Side-chain changes in an antibody Fv against citrate lyase ligase

The target was citrate lyase ligase from Enterococcaceae, possibly a single domain of it: MEQGPEDFSTYLHELYQNKKAGQGAGIVMNANPFTKGHQYLVDTAAKDNDQVYVFVLSEDHSEFSTEDRVNMVQAGVSHLENVTVFPTRKYIVSQATFPAYFLKDKAELTVAKTQATLDAQIFKEKIAPVLDIHVRYVGDEPYSKVTEVYNQAMQEVFGQELELVVLTRKAIDGNIISATKVRKAIAEQDEKLLLELLPKTTYNYLKKNF

The starting Fv, numbered sequentially along each chain, was: VH: QVQLQQSGADLVRPGASVKLSCTASGFSFKLKFLHWVKQRPEQGLEWIGRILTRRGFTKYAPKFQDKATLTADTSSNTAYLQLSSLTSEDTAVYYCGRLPQKDSWGQGTTLTVSS VL: DIVMTQSQKLMSTSVGDRVSITCKASQIVDLNLAWYQQKPGQSPKPLIYLASNRNTGVPDRFTGSGSGTDFTLTINNVQSDDLADYFCLQTLHLPRTFGAGTKLELK

The two are predicted to dock like this:
């Protein structure tokens, strides 16, 4: 299929049509599913910025469809008045690197750096100006070399033009919140753990639709 | 390389207002966020606020909400910190800068408020 | 507001020593912590950003470590040029808040 500038221009126009007044912050996430950790990231950004734009990765290999993931994110941030949720479609992040903070394969370090550099350049030069985004919030995984390389590449590309804020995954009562742990808890039907790791809205969504 | 040059030392009376300047020197003004910081020997460094220089969007520390006003003039590559209703507590060195990234701090402006 | 505590206000050292300067946040700030050096009559000079990344031109003997609430700036093989005040800054939340500083001087 042909991927011309008109497709990207149409996407940028869609973003602009949904732009809100004020200084923006950007977040890119897979949210497979949307967890309390993701919610904390969005809540943190919403506190100190006029607008927060959340980009949910559009890819077909996640356990939950893009539509389900967008719906879970939208519900999980509905308590915030200054958050707007977009799918990324194919334009913000390549399928190979998103979300870079969840890559765990050392063999991908060179690929991760190259893709992070390209992703950061597209975001800085094309996406951020459309929405007045001047800071990007990202999650970090402790002891993840791929994530460290990704964050360093973003910092290098953003330079003085965009601020990067990095939140590490923090435990709730000693339990690190991760989408992988949530998916395991779903498979094992561990309802107690699900209630600990998920926003109520995500839990309700999963019960209703799965 | 962009450098930040601040206005010179100033001596003002209590109750007055003052406007301190911070000018980017170089070919083009590229600052996104510019931060202002107050320094007193006994109180250390205090963040006043930030301004998005191209758009004028501001955020202030609560302590400075009614004291400080941040503005910017992109045509002159200059940002301003206005301080109102001056008291002896406003005697300090004031810095403009980029936080936390890269070393773009101004040299500081000493403000003295004296009767 | 997040309070940044540098428990030692003054540290005495000798050239060649290893010194560790600590900073504790009253709330979790993850990796969003910077370190600054300031000499008398000068503006603060950035040393470390995002807890552990050295700024351009900062010697390798300066290392930052820590995450969450507890952070350390370590100076190996202290030089006379390293005698200054050192401040931490949290960069996660507004308002941005600084530690009160640690002065490093010769014995």

All structures and binding effects described here were computed, and experiments would be needed to confirm them.

The first variant had alanine in place of VL Leu31, asparagine in place of VL Leu50 and asparagine in place of VL Thr91. On the target, the first leucine had brushed Asp140, Val166 and Thr168, the second had rested against Val166, and the threonine had grazed Glu163 and Val165. Predicted affinity fell. Neither asparagine held a contact, the alanine only skimmed Thr168, and VL Asn32 lost its hydrogen bond to the target backbone. Less nonpolar cover for Val166 was a plausible cause.

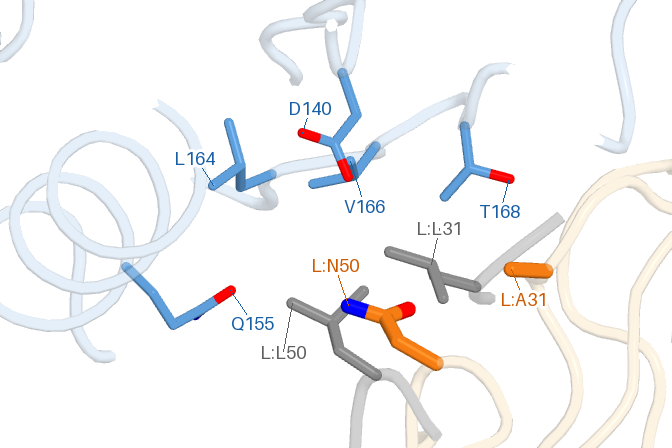
Alanine in place of VL Leu31 and asparagine in place of VL Leu50 near target Asp140, Val166 and Thr168, with old side chains gray, new ones orange and target residues blue. Throughout, dashed lines are the polar contacts of just the one model drawn; the discussion ignores those that don't recur across predictions.

The starting design next received valine in place of VH Leu52, threonine in place of VL Ile28 and isoleucine in place of VL Tyr49. These had lain against target His134, Lys170 and Gln155, respectively. The prediction was essentially unchanged, and the changes were not kept. Valine and isoleucine preserved their predecessors' contacts, while threonine lost Lys170, suggesting some latitude at these sites.

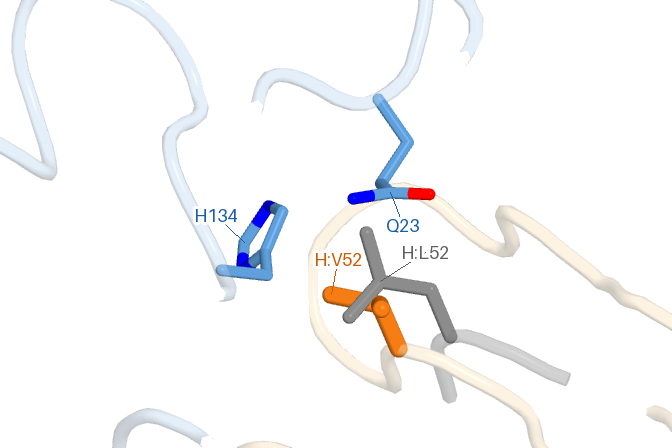
Valine in place of VH Leu52, with target Gln23 and His134.

Isoleucine was then tried in place of VL Asp30, a CDR-L1 residue that had touched target Leu167 and hydrogen-bonded to both the side chain and backbone of Thr168. The change was computed to be strongly unfavorable, and no reliable complex emerged. A hydrocarbon side chain cannot form those hydrogen bonds, which probably mattered.

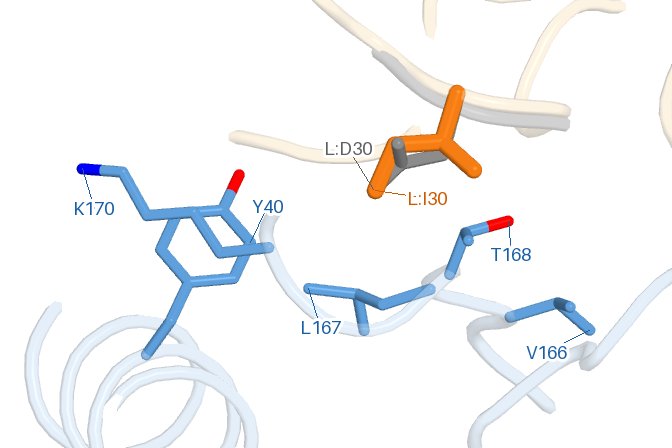
Isoleucine in place of VL Asp30, with target Tyr40, Leu167 and Thr168.

Another variant combined tyrosine in place of VH Phe33, tyrosine in place of VH Arg98 and alanine in place of VL Tyr49. The phenylalanine had contacted target Gln23 and His134, the arginine had hydrogen-bonded to Gln160, and the tyrosine had leaned on Gln155. This was a poorer predicted binder. VH Tyr33 gained a hydrogen bond to Gln23, but VH Tyr98 found no lasting partner and the alanine scarcely reached Gln155. The losses may have outweighed the gain.

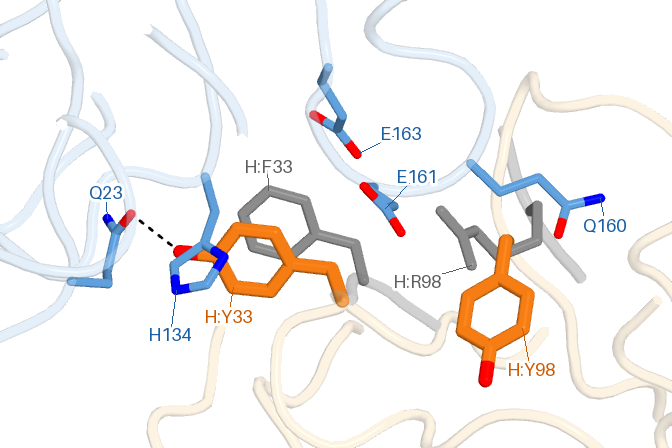
Tyrosines in place of VH Phe33 and VH Arg98, with target Gln23, His134 and Gln160.

In CDR-L3, phenylalanine was put in place of VL Leu94, which had sat against target Asp48 and bonded to it through its backbone. The variant came out far behind in the prediction. Its placement on the target was uncertain, perhaps because the rigid ring was too bulky for the site.

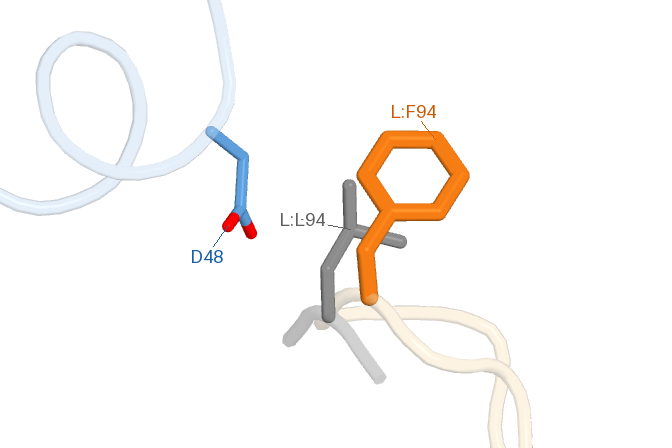
Phenylalanine in place of VL Leu94, with target Asp48.

Alanine in place of the same VL Leu94 was then joined by glutamine in place of VH Phe29 and glycine in place of VH Leu99, two residues without persistent target contacts. Predicted affinity rose, and this variant became the current lead. The alanine and glycine touched the target only lightly, and the glutamine made no stable contact. Nearby in CDR-H3, however, VH Pro100 now met target Gln160 and the backbone of VH Lys102 hydrogen-bonded to it. Glycine may have let the loop settle closer, although this variant alone could not assign the credit.

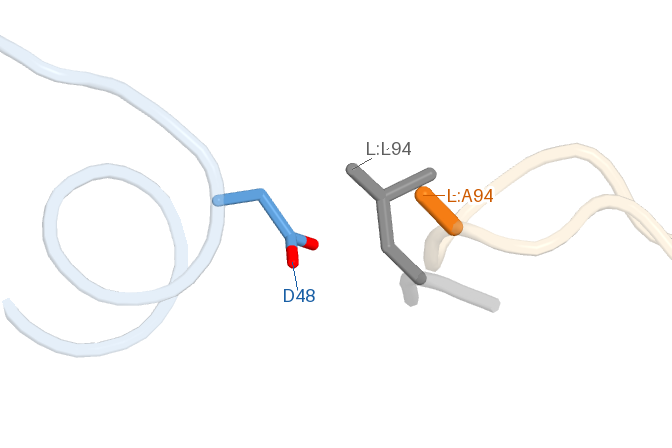
Alanine in place of VL Leu94, with target Asp48.

The new lead was given aspartate in place of VH Leu52, the CDR-H2 residue lying against target His134. Predicted affinity fell sharply. The aspartate lost His134 and only grazed Gln23. Since valine had kept that contact, the site appeared to prefer a nonpolar group, and a carboxylate may also have been repelled by nearby target Asp132.

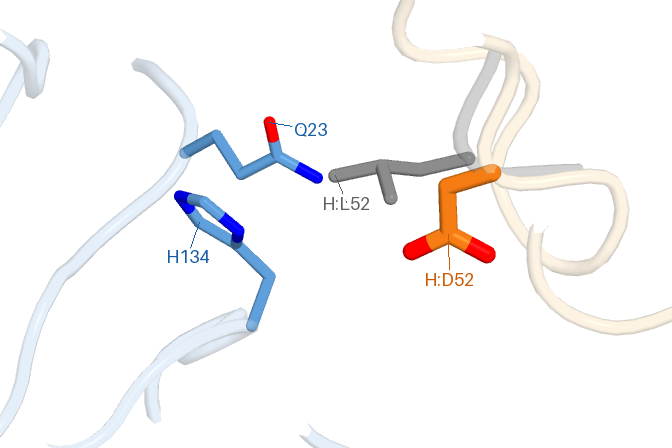
Aspartate in place of VH Leu52, with target Gln23 and His134.

Aspartate was also tested in place of VL Leu31, which in the current lead nestled against target Asp140, Val166 and Thr168. The variant was greatly inferior by the score and could not be positioned with confidence. The change probably both uncovered Val166 and brought a negative charge up to Asp140.

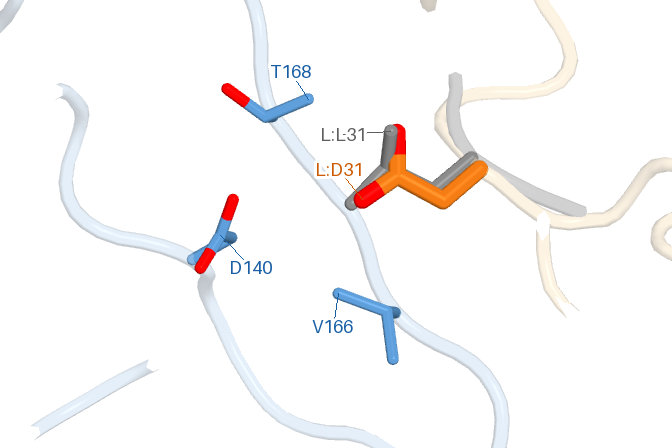
Aspartate in place of VL Leu31, laid onto the earlier design's pose, with target Asp140, Val166 and Thr168.

Lysine in place of VL Leu31 followed, together with lysine in place of VH Arg55 and asparagine in place of VH Pro100. The arginine had formed a salt bridge with target Asp132, close to the like charge of Lys19, and the proline had touched Gln160 and Glu163. The combination was a much poorer predicted binder. VH Lys55 kept its bridge and VL Lys31 made a new one with Asp140, but lost Val166 and Thr168. VH Asn100 bonded to the backbone of target Gly159, while neighboring CDR-H3 hydrogen bonds disappeared. An added salt bridge apparently could not offset these losses.

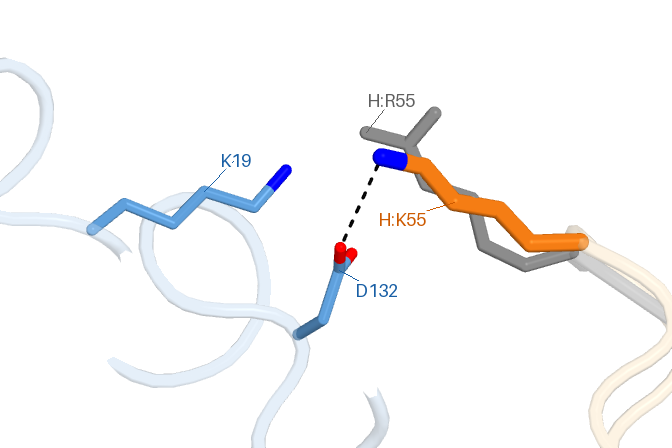
Lysine in place of VH Arg55, with target Lys19 and Asp132.

Leucine was then restored in place of VH Gly99, which had only slight contact with target Gln160. The reversal was computed to be unfavorable. Leucine made no lasting contact itself, VH Pro100 lost target Gln160 and Glu163, and VH Gln101 lost its hydrogen bond to the Leu164 backbone. This isolated a benefit of glycine, most likely through the shape it allowed the loop to take.

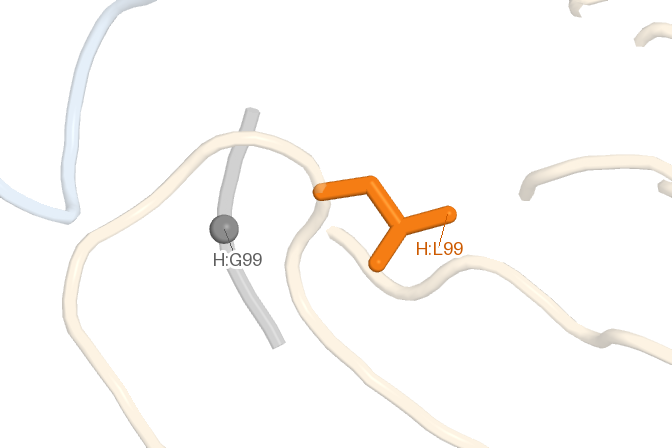
Leucine in place of VH Gly99, with the old binder laid onto the new pose and no target residue close enough to be drawn.

The next variant carried isoleucine in place of VH Arg54, glutamate in place of VH Phe57 and glutamate in place of VL Asp30. The arginine had bonded to target Asp132 and the Pro129 backbone, the phenylalanine had covered Gly22, Gln23 and Asp132, and the aspartate had engaged Leu167 and Thr168. Predicted affinity dropped steeply, and no dependable binding mode was found. Removing a positive charge and adding a negative one near Asp132 may have been responsible, so the longer acid in VL could not be judged separately.

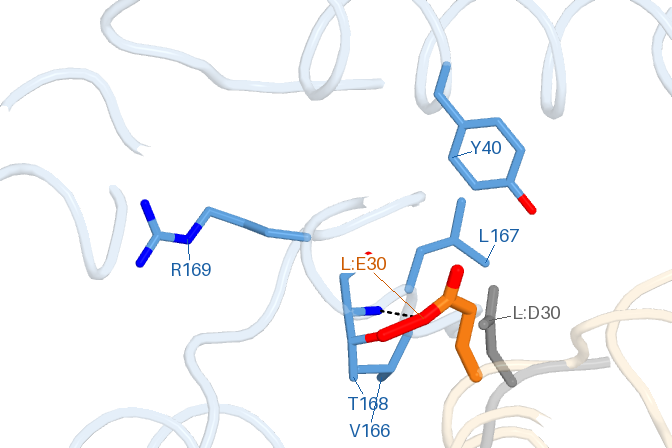
Glutamate in place of VL Asp30, with target Tyr40, Leu167 and Thr168.

Tyrosine was introduced in place of VH Gln101, whose hydrogen bond went to the backbone of target Leu164. The variant came out far ahead in the prediction and became the current lead. The tyrosine lay along target Gln155, Glu156 and Gly159, and its backbone bonded to Gln160. VH Pro100 lost its contacts, but VH Phe33 now met target Gln160, Glu161 and Leu162. A broad ring probably suited this helix end, where glycine leaves room for a close approach.

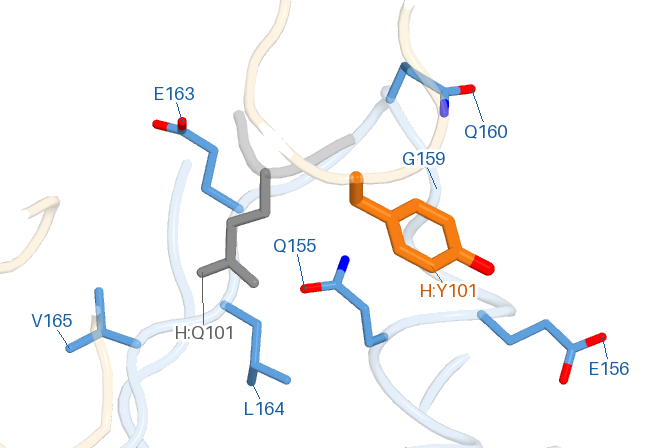
Tyrosine in place of VH Gln101, with target Gln155, Glu156, Gly159 and Gln160.

This lead then received lysine in place of VH Tyr101, lysine in place of VH Arg55 and histidine in place of VL Asp30. Besides the ring's contacts, these changes involved the salt bridge to target Asp132 and the aspartate's hydrogen bonds to Tyr40 and Thr168. The variant came out about level in the prediction and was not adopted. VH Lys55 retained the bridge, and VH Lys101 touched target Gly159 and bonded to Gln160 and the Gln155 backbone. VL His30 kept the hydrogen bonds and added packing with target Tyr40 and Ala171, suggesting that this position needed hydrogen bonding more than negative charge.

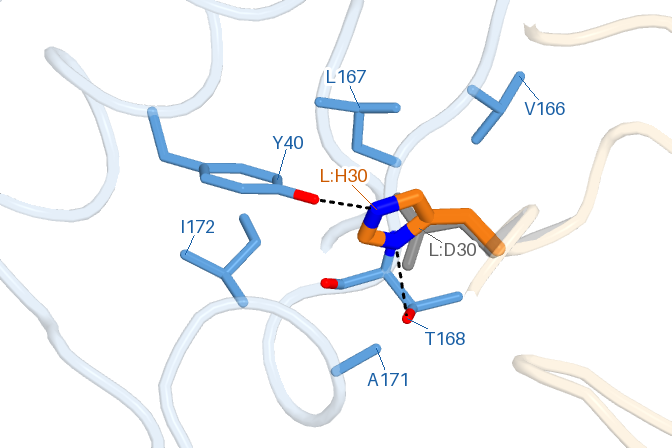
Histidine in place of VL Asp30, with target Tyr40, Leu167, Thr168 and Ala171.

Alanine in place of VL Asp30 was combined with valine in place of VL Leu31 and leucine in place of VL Arg96. The first two had flanked target Thr168, and the arginine had formed a salt bridge with Glu163. The set was computed to be highly unfavorable, leaving the complex poorly defined. Losing polar anchors in two loops was a likely reason, though the individual costs were unresolved.

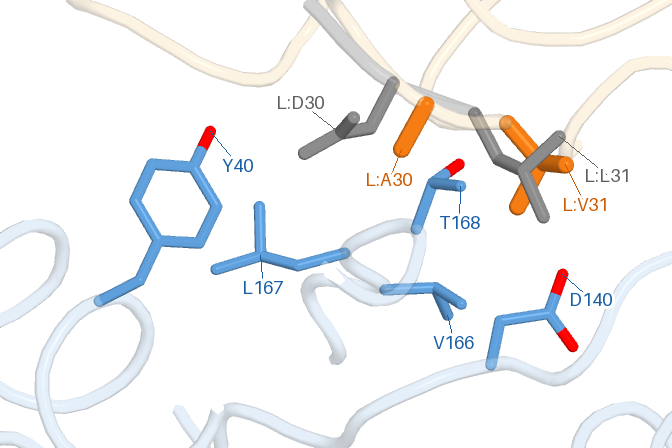
Alanine in place of VL Asp30 and valine in place of VL Leu31, with target Tyr40, Asp140, Val166 and Thr168.

A further variant had isoleucine in place of VH Arg50, histidine in place of VL Leu31 and serine in place of VL Asn53. The arginine had hydrogen-bonded to target Gln23, the leucine had covered Asp140, Val166 and Thr168, and the asparagine had brushed Gln152. It was markedly inferior by the score. Serine still brushed Gln152, isoleucine lost the Gln23 bond, and histidine bonded to Asp140 and Thr168 but left Val166. As with lysine there, new polar contacts may have been a poor exchange for nonpolar packing.

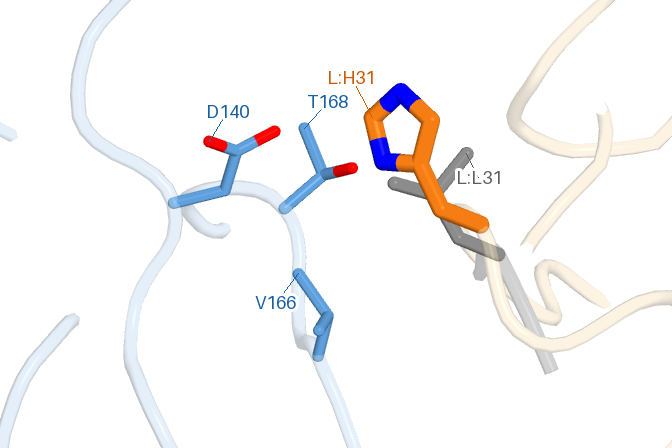
Histidine in place of VL Leu31, with target Asp140, Val166 and Thr168.

Lysine was next tested alone in place of VH Tyr101, the ring lying over target Gln155, Glu156 and Gly159. Predicted affinity fell substantially. Only the backbone bond to Gln160 survived at this position, supporting the value of the ring's packing. The earlier level result with this lysine therefore implied compensation by its companion changes, possibly VL His30, which was never tested alone.

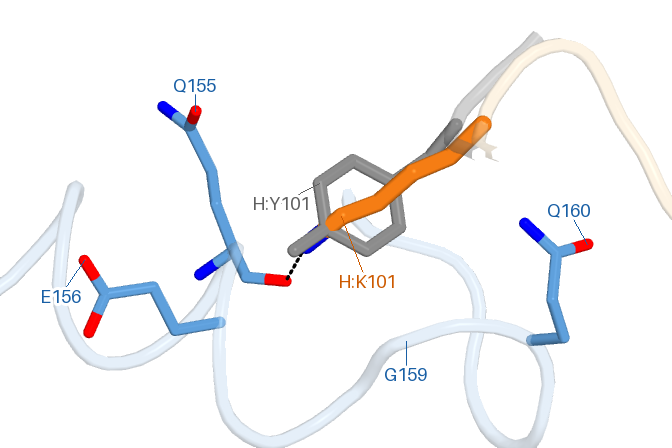
Lysine in place of VH Tyr101, with target Gln155, Glu156, Gly159 and Gln160.

Alanine in place of VH Leu52, glutamine in place of VH Arg98 and aspartate in place of VL Leu50 were tried together. The original residues had lain against target His134, Gln160 and Val166, respectively. The variant was a far poorer predicted binder, with no trustworthy docked arrangement. Shortening side chains at separate sites and putting a charge beside Val166 could all have contributed.

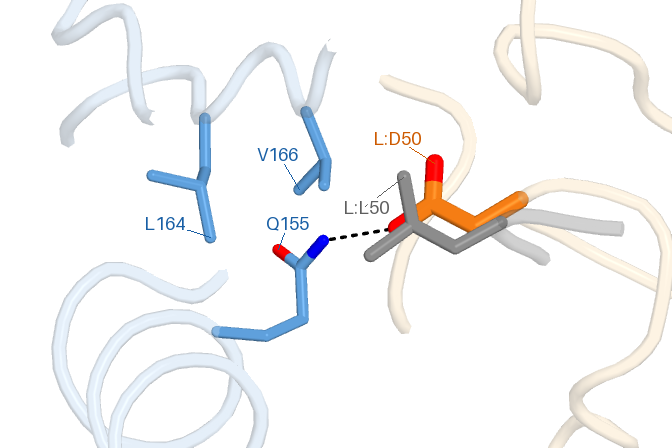
Aspartate in place of VL Leu50, with target Gln155, Leu164 and Val166.

The best design overall thus carried glutamine in place of VH Phe29, glycine in place of VH Leu99, tyrosine in place of VH Gln101 and alanine in place of VL Leu94. It was a far better predicted binder than the starting Fv, with a confidently modelled interface.

Its sequence was: VH: QVQLQQSGADLVRPGASVKLSCTASGFSQKLKFLHWVKQRPEQGLEWIGRILTRRGFTKYAPKFQDKATLTADTSSNTAYLQLSSLTSEDTAVYYCGRGPYKDSWGQGTTLTVSS VL: DIVMTQSQKLMSTSVGDRVSITCKASQIVDLNLAWYQQKPGQSPKPLIYLASNRNTGVPDRFTGSGSGTDFTLTINNVQSDDLADYFCLQTLHAPRTFGAGTKLELK

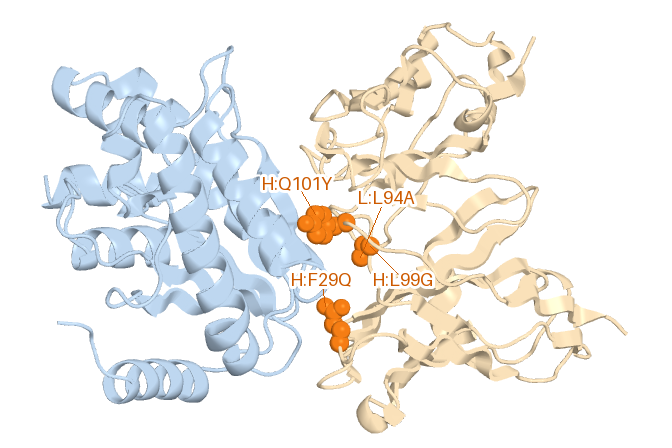
The whole final complex, with the target pale blue, the binder pale orange and side chains that differ from the start shown as orange spheres.

For this target, the predictions favored an aromatic ring at VH position 101 against target Gln155, Glu156 and Gly159, with glycine at VH position 99 in the same loop. They favored a hydrogen-bonding residue at VL position 30 for target Tyr40 and Thr168, leucines at VL positions 31 and 50 around target Val166, and leucine or valine at VH position 52 against target His134. The best design also kept VH Arg54 and VH Arg55 paired with target Asp132, VL Arg96 with Glu163, VH Arg50 with Gln23 and VH Arg98 with Gln160, although these were changed only in combinations. The predictions argued against acids at VH position 52 or VL position 31, a purely nonpolar residue at VL position 30, a bulky ring at VL position 94, and giving up established packing for a new polar contact.